Mutating a minibinder against Bacillus subtilis YuzD

The target is YuzD, a putative disulfide oxidoreductase from Bacillus subtilis.

Target sequence: MMKPVMLSVYGAENVCASCVNMPTAKDTYEWLEAALKRKYPNQPFEMQYIDIHEPPDNEHAKELAEKIRNDEYFYPLVLVEDKIVGEGNPKLKDVYEEMEKHGYTENR

Starting minibinder, 88 residues: QIYIYFKNKKEEGRDLILFTDEDENMYSLSIKDGEITLSGKGKSIEVTGELSSVKNLDPDYIIDKEDPEAYKELKDFIKKALEIFKKQ

Structure prediction before any mutation:
């Protein structure tokens, strides 16, 4: 039995007037959730959305949110556990590769 | 692999379809009041054409390349839209 991995999507609400038609970080979160449920339908995983302006009360998330706010990374920023797998919208291949390092396998 | 995810944003008065290209870069199609916008890689363009089947899509439905006959109109539209997008 394996422990569910945690995927994290860091982002912010749209702050620019011309961004209304662009995918948001929340859209990325939902898209990843759907894709991973299809890829690994019987292997649970956890996901969280982290607002870079209101990060959860833990040091790693606060530090990373600050780095994004300081333009050290672009958002959405996507992690599998503590490893960045996407800066900006991720490639599914890169997410799948990291999930598989954690013991996930395409449908049994 | 093209992976298509449909999401209806009814409160905003638009439909949103998320998908990837063959290099797995993520894009969206946003349909509002008959206007279709393709967004990805930090830019957006207006795309002309008709995509009437979108209104009949089940929310959260997922289409991939292994379902070759499902939503053919949408897949063809996406292919054309990406060709236009990559020229700009």

The site on the target centers on a helix carrying the nonpolar W31, A34 and A35, with acidic D27 and E30 toward one end and basic R38 at the other. Two more target segments, V20 to T24 and N89 to K93, flank it. The binder meets this surface mainly with its strands.

All structures and changes in binding described here are computed, not measured. Each candidate adds mutations to the incumbent, the best design so far, and is compared with it.

1. The first candidate carries Y5W and G42F. Binder Y5, on the first strand, rests against target W31 and A34, while loop residue G42 only grazes target M22. Predicted binding is about the same, so the starting design stays. W5 lies against target D27, E30 and W31, and F42 finds no lasting partner. The larger ring at position 5 seems to trade one set of contacts for another.

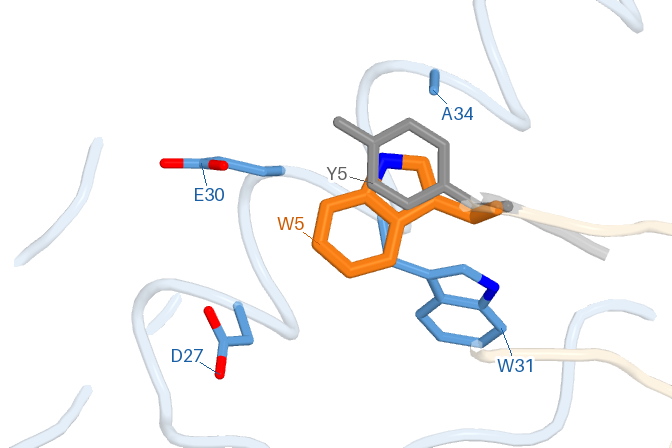
Y5W near target D27, E30, W31 and A34, with the old side chain gray, the new one orange and target residues blue. Throughout, dashed lines are the polar contacts of just the one model drawn; the text counts only contacts that most of the models share.

2. T37N and S44M alter the fourth and fifth strands, where binder T37 touches target N21 and binder S44 brushes target M22. The pair is expected to make little difference and is dropped. Both new side chains meet target N21, but binder S39 loses target M22, so gains and losses may cancel.

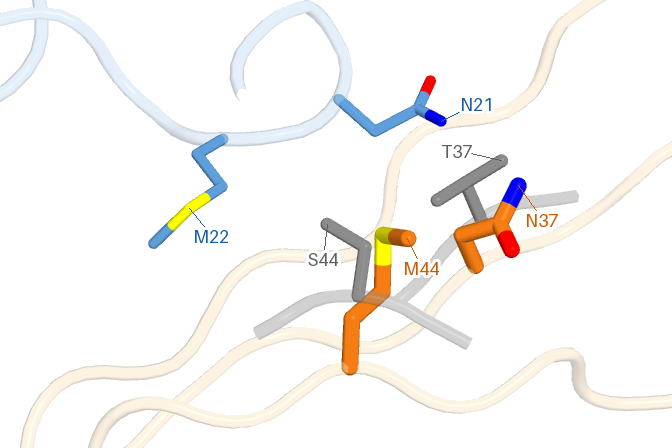
T37N and S44M beside target N21 and M22.

3. Y5I replaces the ring lying on target W31 and A34. It comes with E24Q, which neutralizes a third-strand glutamate that sits along target K91 to K93 and hydrogen-bonds to the backbone there. This candidate is predicted to bind worse and is set aside. The complex cannot be modelled reliably, so contacts offer no explanation, though losing either an aromatic surface or a negative charge near two lysines could matter.

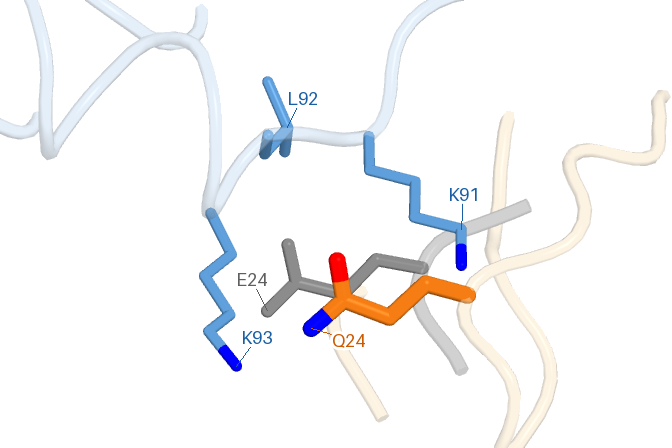
E24Q with target K91, L92 and K93.

4. Next come K7R and S39I, on the first and fourth strands. Binder K7 forms a salt bridge with target E30, while binder S39 hydrogen-bonds to the backbone of target N21 and touches target M22. The mutations are expected to hurt, and the incumbent stands. No dependable bound arrangement emerges. Isoleucine lacks serine's hydrogen-bonding hydroxyl, but either change could be responsible.

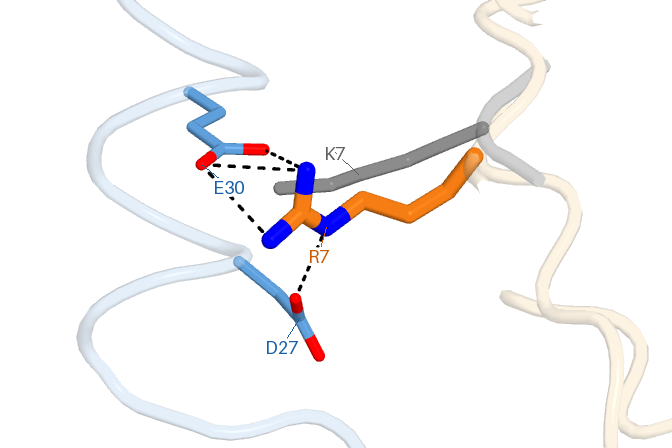
K7R with target D27 and E30.

5. Y3F removes the hydroxyl from a loop tyrosine that hydrogen-bonds to the backbone of target A34 and touches target A35. L18M changes a second-strand leucine seated on target P23, D27 and W31. The candidate is predicted to bind better and becomes the incumbent. F3 contacts target W31, A34, A35 and R38, and M18 keeps the leucine's partners. The less polar ring may settle more fully onto the helix, or flexible methionine may fit more easily; the two effects cannot be separated.

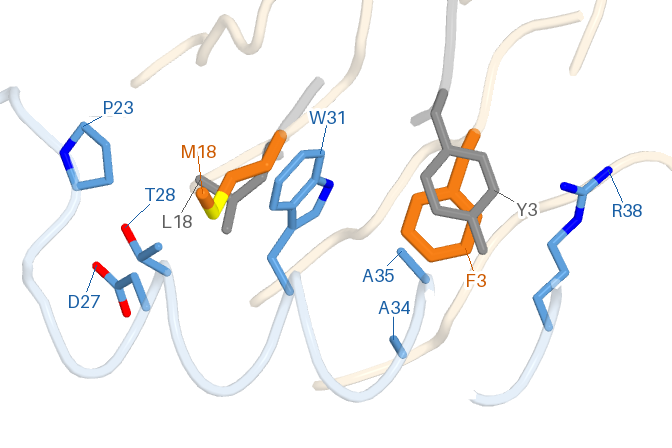
Y3F and L18M among target P23, D27, W31, A34, A35 and R38.

6. This candidate combines Y27M and D64E. Binder Y27, on the third strand, has no stable contact with the target, whereas loop residue D64 leans on target R38 and forms a salt bridge with it. The pair is predicted to improve binding, and both are carried forward. M27 also lacks a stable partner, and E64 keeps the same interactions, so the contacts do not explain the gain. Glutamate's extra reach might give the salt bridge a more comfortable geometry.

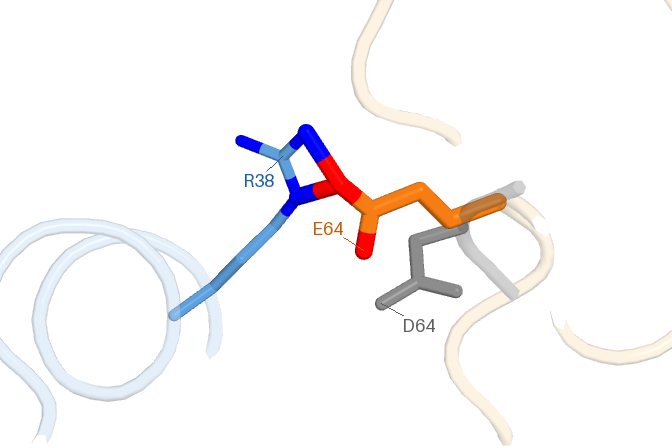
D64E next to target R38.

7. T37I and I62H act at opposite ends of the site: binder T37 touches target N21, and loop residue I62 now touches target A34. Together they are expected to help slightly, and both join the incumbent. I37 stays on target N21, while H62 rests against target R38 and hydrogen-bonds to it. An uncharged histidine can accept a hydrogen bond from arginine, which may account for the small gain, although I37 could contribute too.

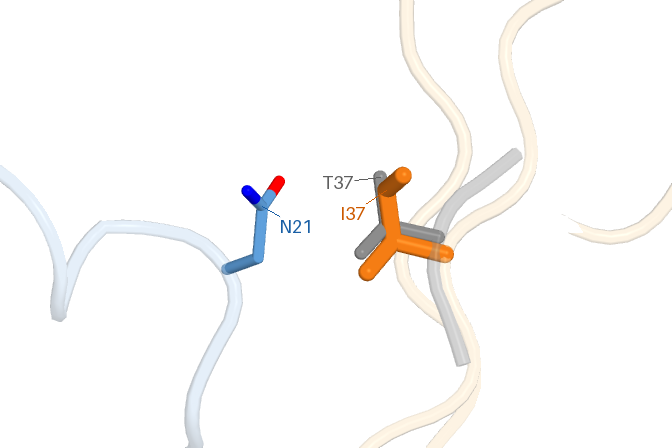
T37I beside target N21.

8. D58E and K65L change two binder loop residues, neither in regular contact with the target. Predicted binding hardly moves, and neither is kept. The new side chains make no lasting contact either. The hydrogen bond from binder H62 to target R38 disappears, which suggests that this bond alone is worth little.

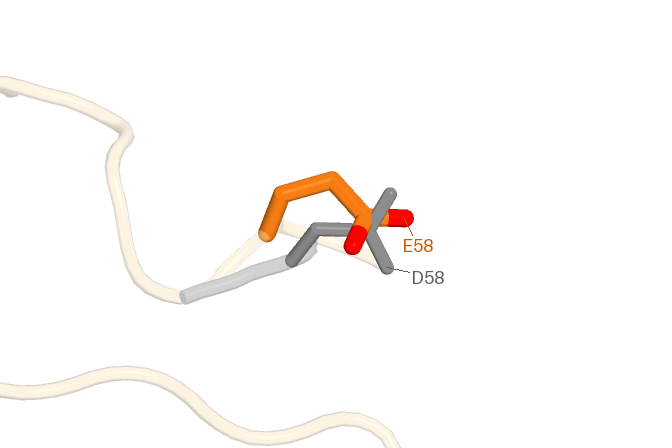
D58E, with no target residue close enough to be drawn.

9. K65L returns with S52T, at another loop position without a consistent target partner. The expected effect is neutral, so the incumbent remains. Neither T52 nor L65 engages the target. Elsewhere the backbone of binder D23 gains a hydrogen bond to target K91 and binder Y5 loses one to target E30, changes that may offset each other.

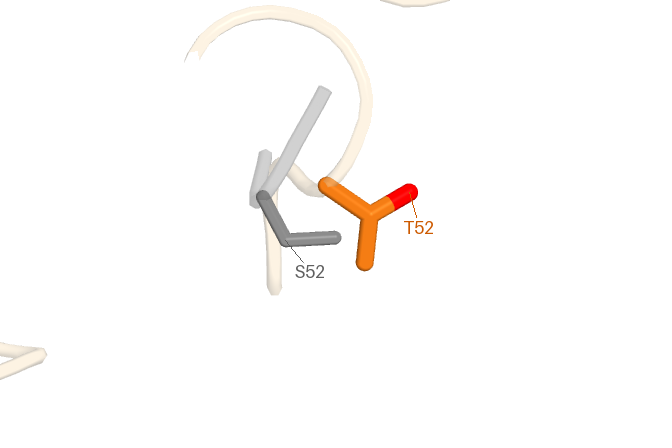
S52T, with no target residue near enough to show.

10. E66D shortens an acidic loop residue, and K87N removes a charge from the binder's helix. Neither original residue holds a contact with the target. The candidate is predicted to bind about as well as the incumbent and is not adopted. D66 and N87 also stay out of the interface, the likely reason they matter so little.

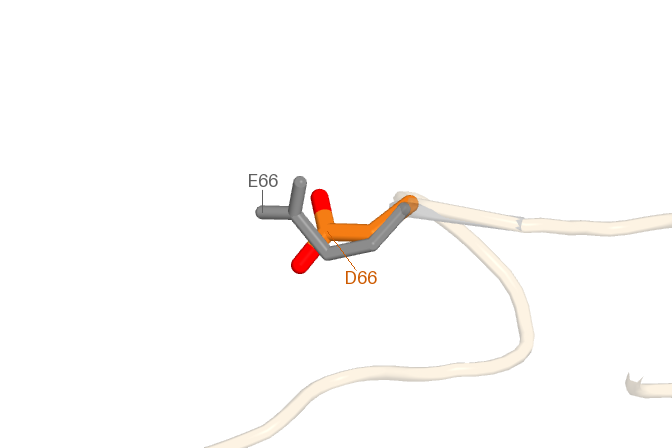
E66D, too far from the target for any of its residues to appear.

11. F3I and Y5I replace two aromatic rings. Binder F3 covers target A34, A35 and R38, while binder Y5 lies on target E30, W31 and A34 and hydrogen-bonds to that glutamate. The pair is predicted to impair binding severely and is discarded. I3 reaches only target A35 and R38; I5 touches target W31, A34 and R38 but loses E30. Branched isoleucines probably cannot reproduce the broad coverage of flat rings, a reading consistent with Y5I in candidate 3.

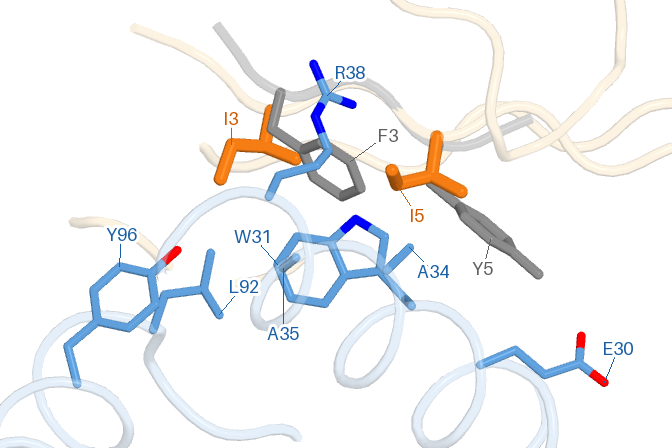
F3I and Y5I facing target E30, W31, A34, A35 and R38.

12. F3K and H62D put charges in place of the ring on target A34, A35 and R38 and the histidine bonded to target R38. This candidate is predicted to bind worse, leaving the incumbent in place. K3 brings a positive charge close to target R38, and D62 makes no stable contact despite its complementary charge. Repulsion and lost packing are plausible causes.

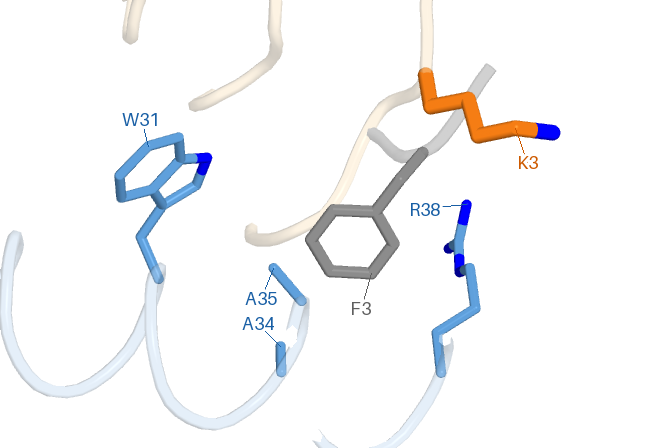
F3K near target W31, A34, A35 and R38.

13. M18F is paired with H62D. Binder M18 nestles against target P23, D27 and W31, and binder H62 engages target R38. The mutations are expected to hurt greatly and are rejected. The binder shifts on the target: F18 misses target W31, D62 again has no partner, and binder F3 leaves target A34 and A35. A rigid ring may fit poorly where leucine and methionine both sit, though H62D may share the blame.

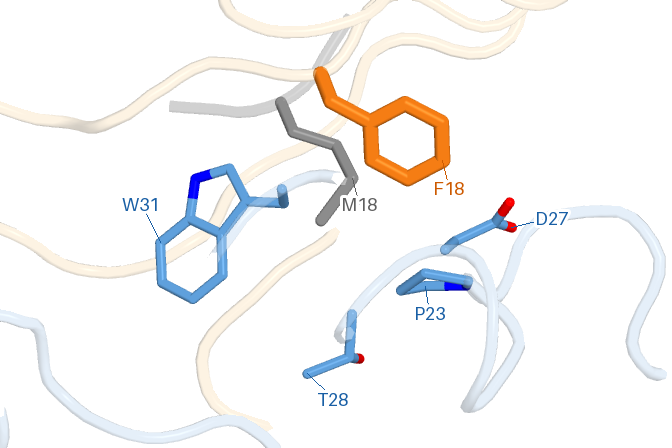
M18F with target P23, D27, T28 and W31.

14. F3Y restores the hydroxyl to the ring over target A34, A35 and R38, while E64S removes the acid that pairs with target R38. The prediction is for worse binding, so neither is retained. Y3 keeps the ring's contacts and hydrogen-bonds to the backbone of target W31 and A35, but S64 has no steady partner. The lost salt bridge is a likely cost, and the new hydrogen bonds apparently do not repay it.

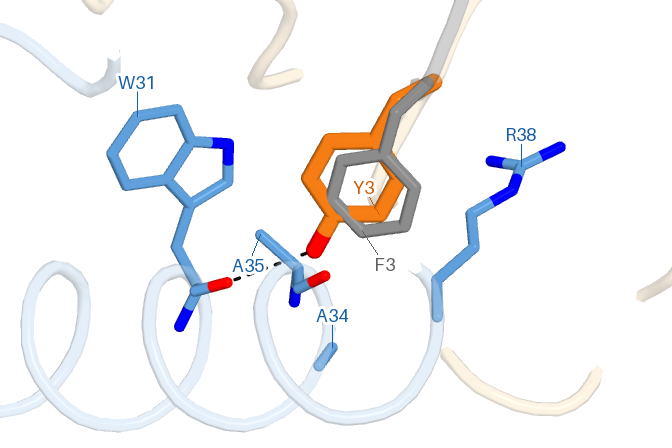
F3Y against target W31, A34, A35 and R38.

15. K7R and H62W enlarge two side chains. Binder K7 now forms salt bridges with target D27 and E30, and binder H62 bonds to target R38. The candidate is predicted to bind far worse and is dropped. R7 pairs only with target E30, and W62 lies on target A34 and R38 without the hydrogen bond. Binder F3 loses target A34 and A35, so the added bulk may disturb the existing fit. K7R also appears in candidate 4, but never alone.

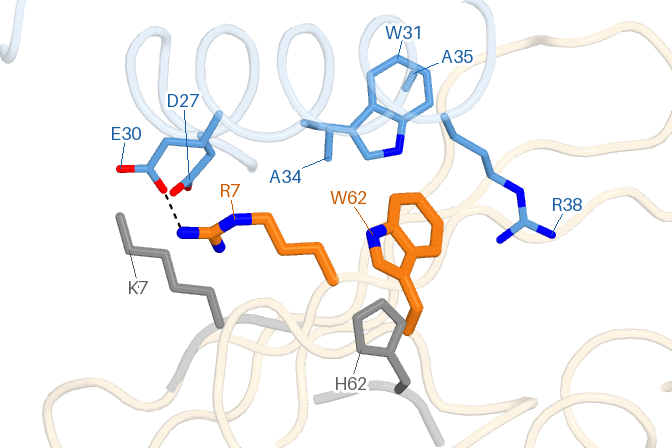
K7R and H62W near target D27, E30, A34 and R38, with the old binder laid onto the new pose.

16. H62V replaces the histidine at target R38, and K65E reverses the charge of a loop residue with no regular target contact. These mutations are predicted to impair binding, and the incumbent holds. V62 only skims target A34, E65 scarcely reaches target R38, and binder D60 comes close to the similarly charged target E30. Reduced packing at position 62 and that repulsion may both contribute.

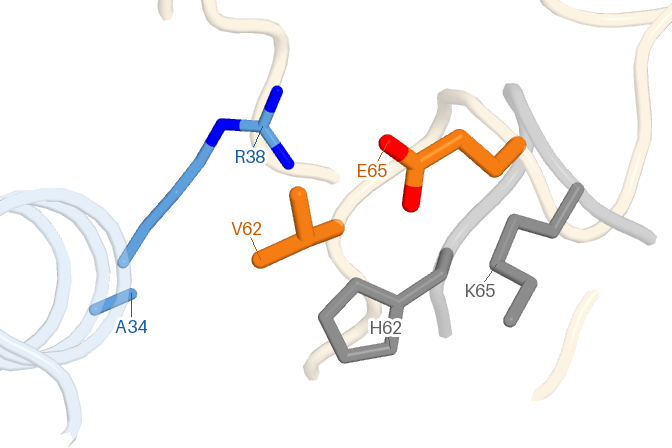
H62V and K65E near target A34 and R38, with the old binder laid onto the new pose.

The best design overall is candidate 7, which carries Y3F, L18M, Y27M, T37I, I62H and D64E. It is predicted to bind far better than the starting design, with moderate confidence in the modelled interface.

Final sequence: QIFIYFKNKKEEGRDLIMFTDEDENMMSLSIKDGEIILSGKGKSIEVTGELSSVKNLDPDYHIEKEDPEAYKELKDFIKKALEIFKKQ

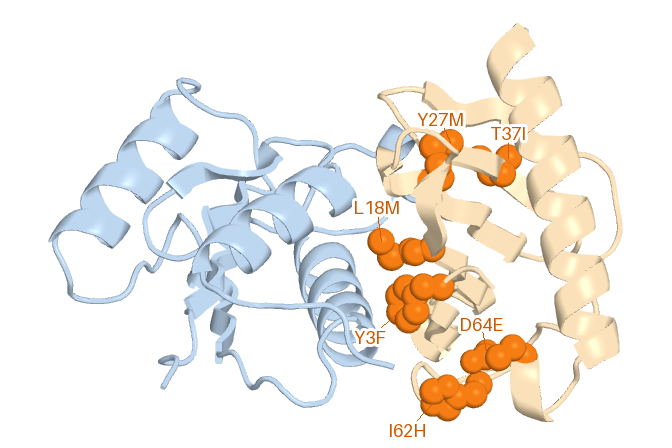
The final complex, with the target pale blue, the binder pale orange and side chains that differ from the start as orange spheres.

The predictions favor a binder that covers the nonpolar face of the target helix and matches the charges at its ends. Over target W31, A34 and A35, that means aromatic rings such as binder F3 and Y5, with flexible nonpolar M18 and M26 also meeting the tryptophan. Binder K7 and K9 supply positive charge for the acidic end, while target R38 is best served by binder E64 and H62. At the edges, binder E24 lies along target L92 and K93, and binder R14, S30 and I37 surround target N21, with position 37 appearing tolerant of polar and nonpolar residues.

Because mutations come in pairs, single-residue preferences remain inferences. With that caution, the predictions argue against isoleucine at binder positions 3 and 5, positive charge at 3, arginine at 7, phenylalanine at 18, aspartate, valine or tryptophan at 62, and loss of the acid at 64. Candidates that change only residues outside the interface bring little predicted benefit.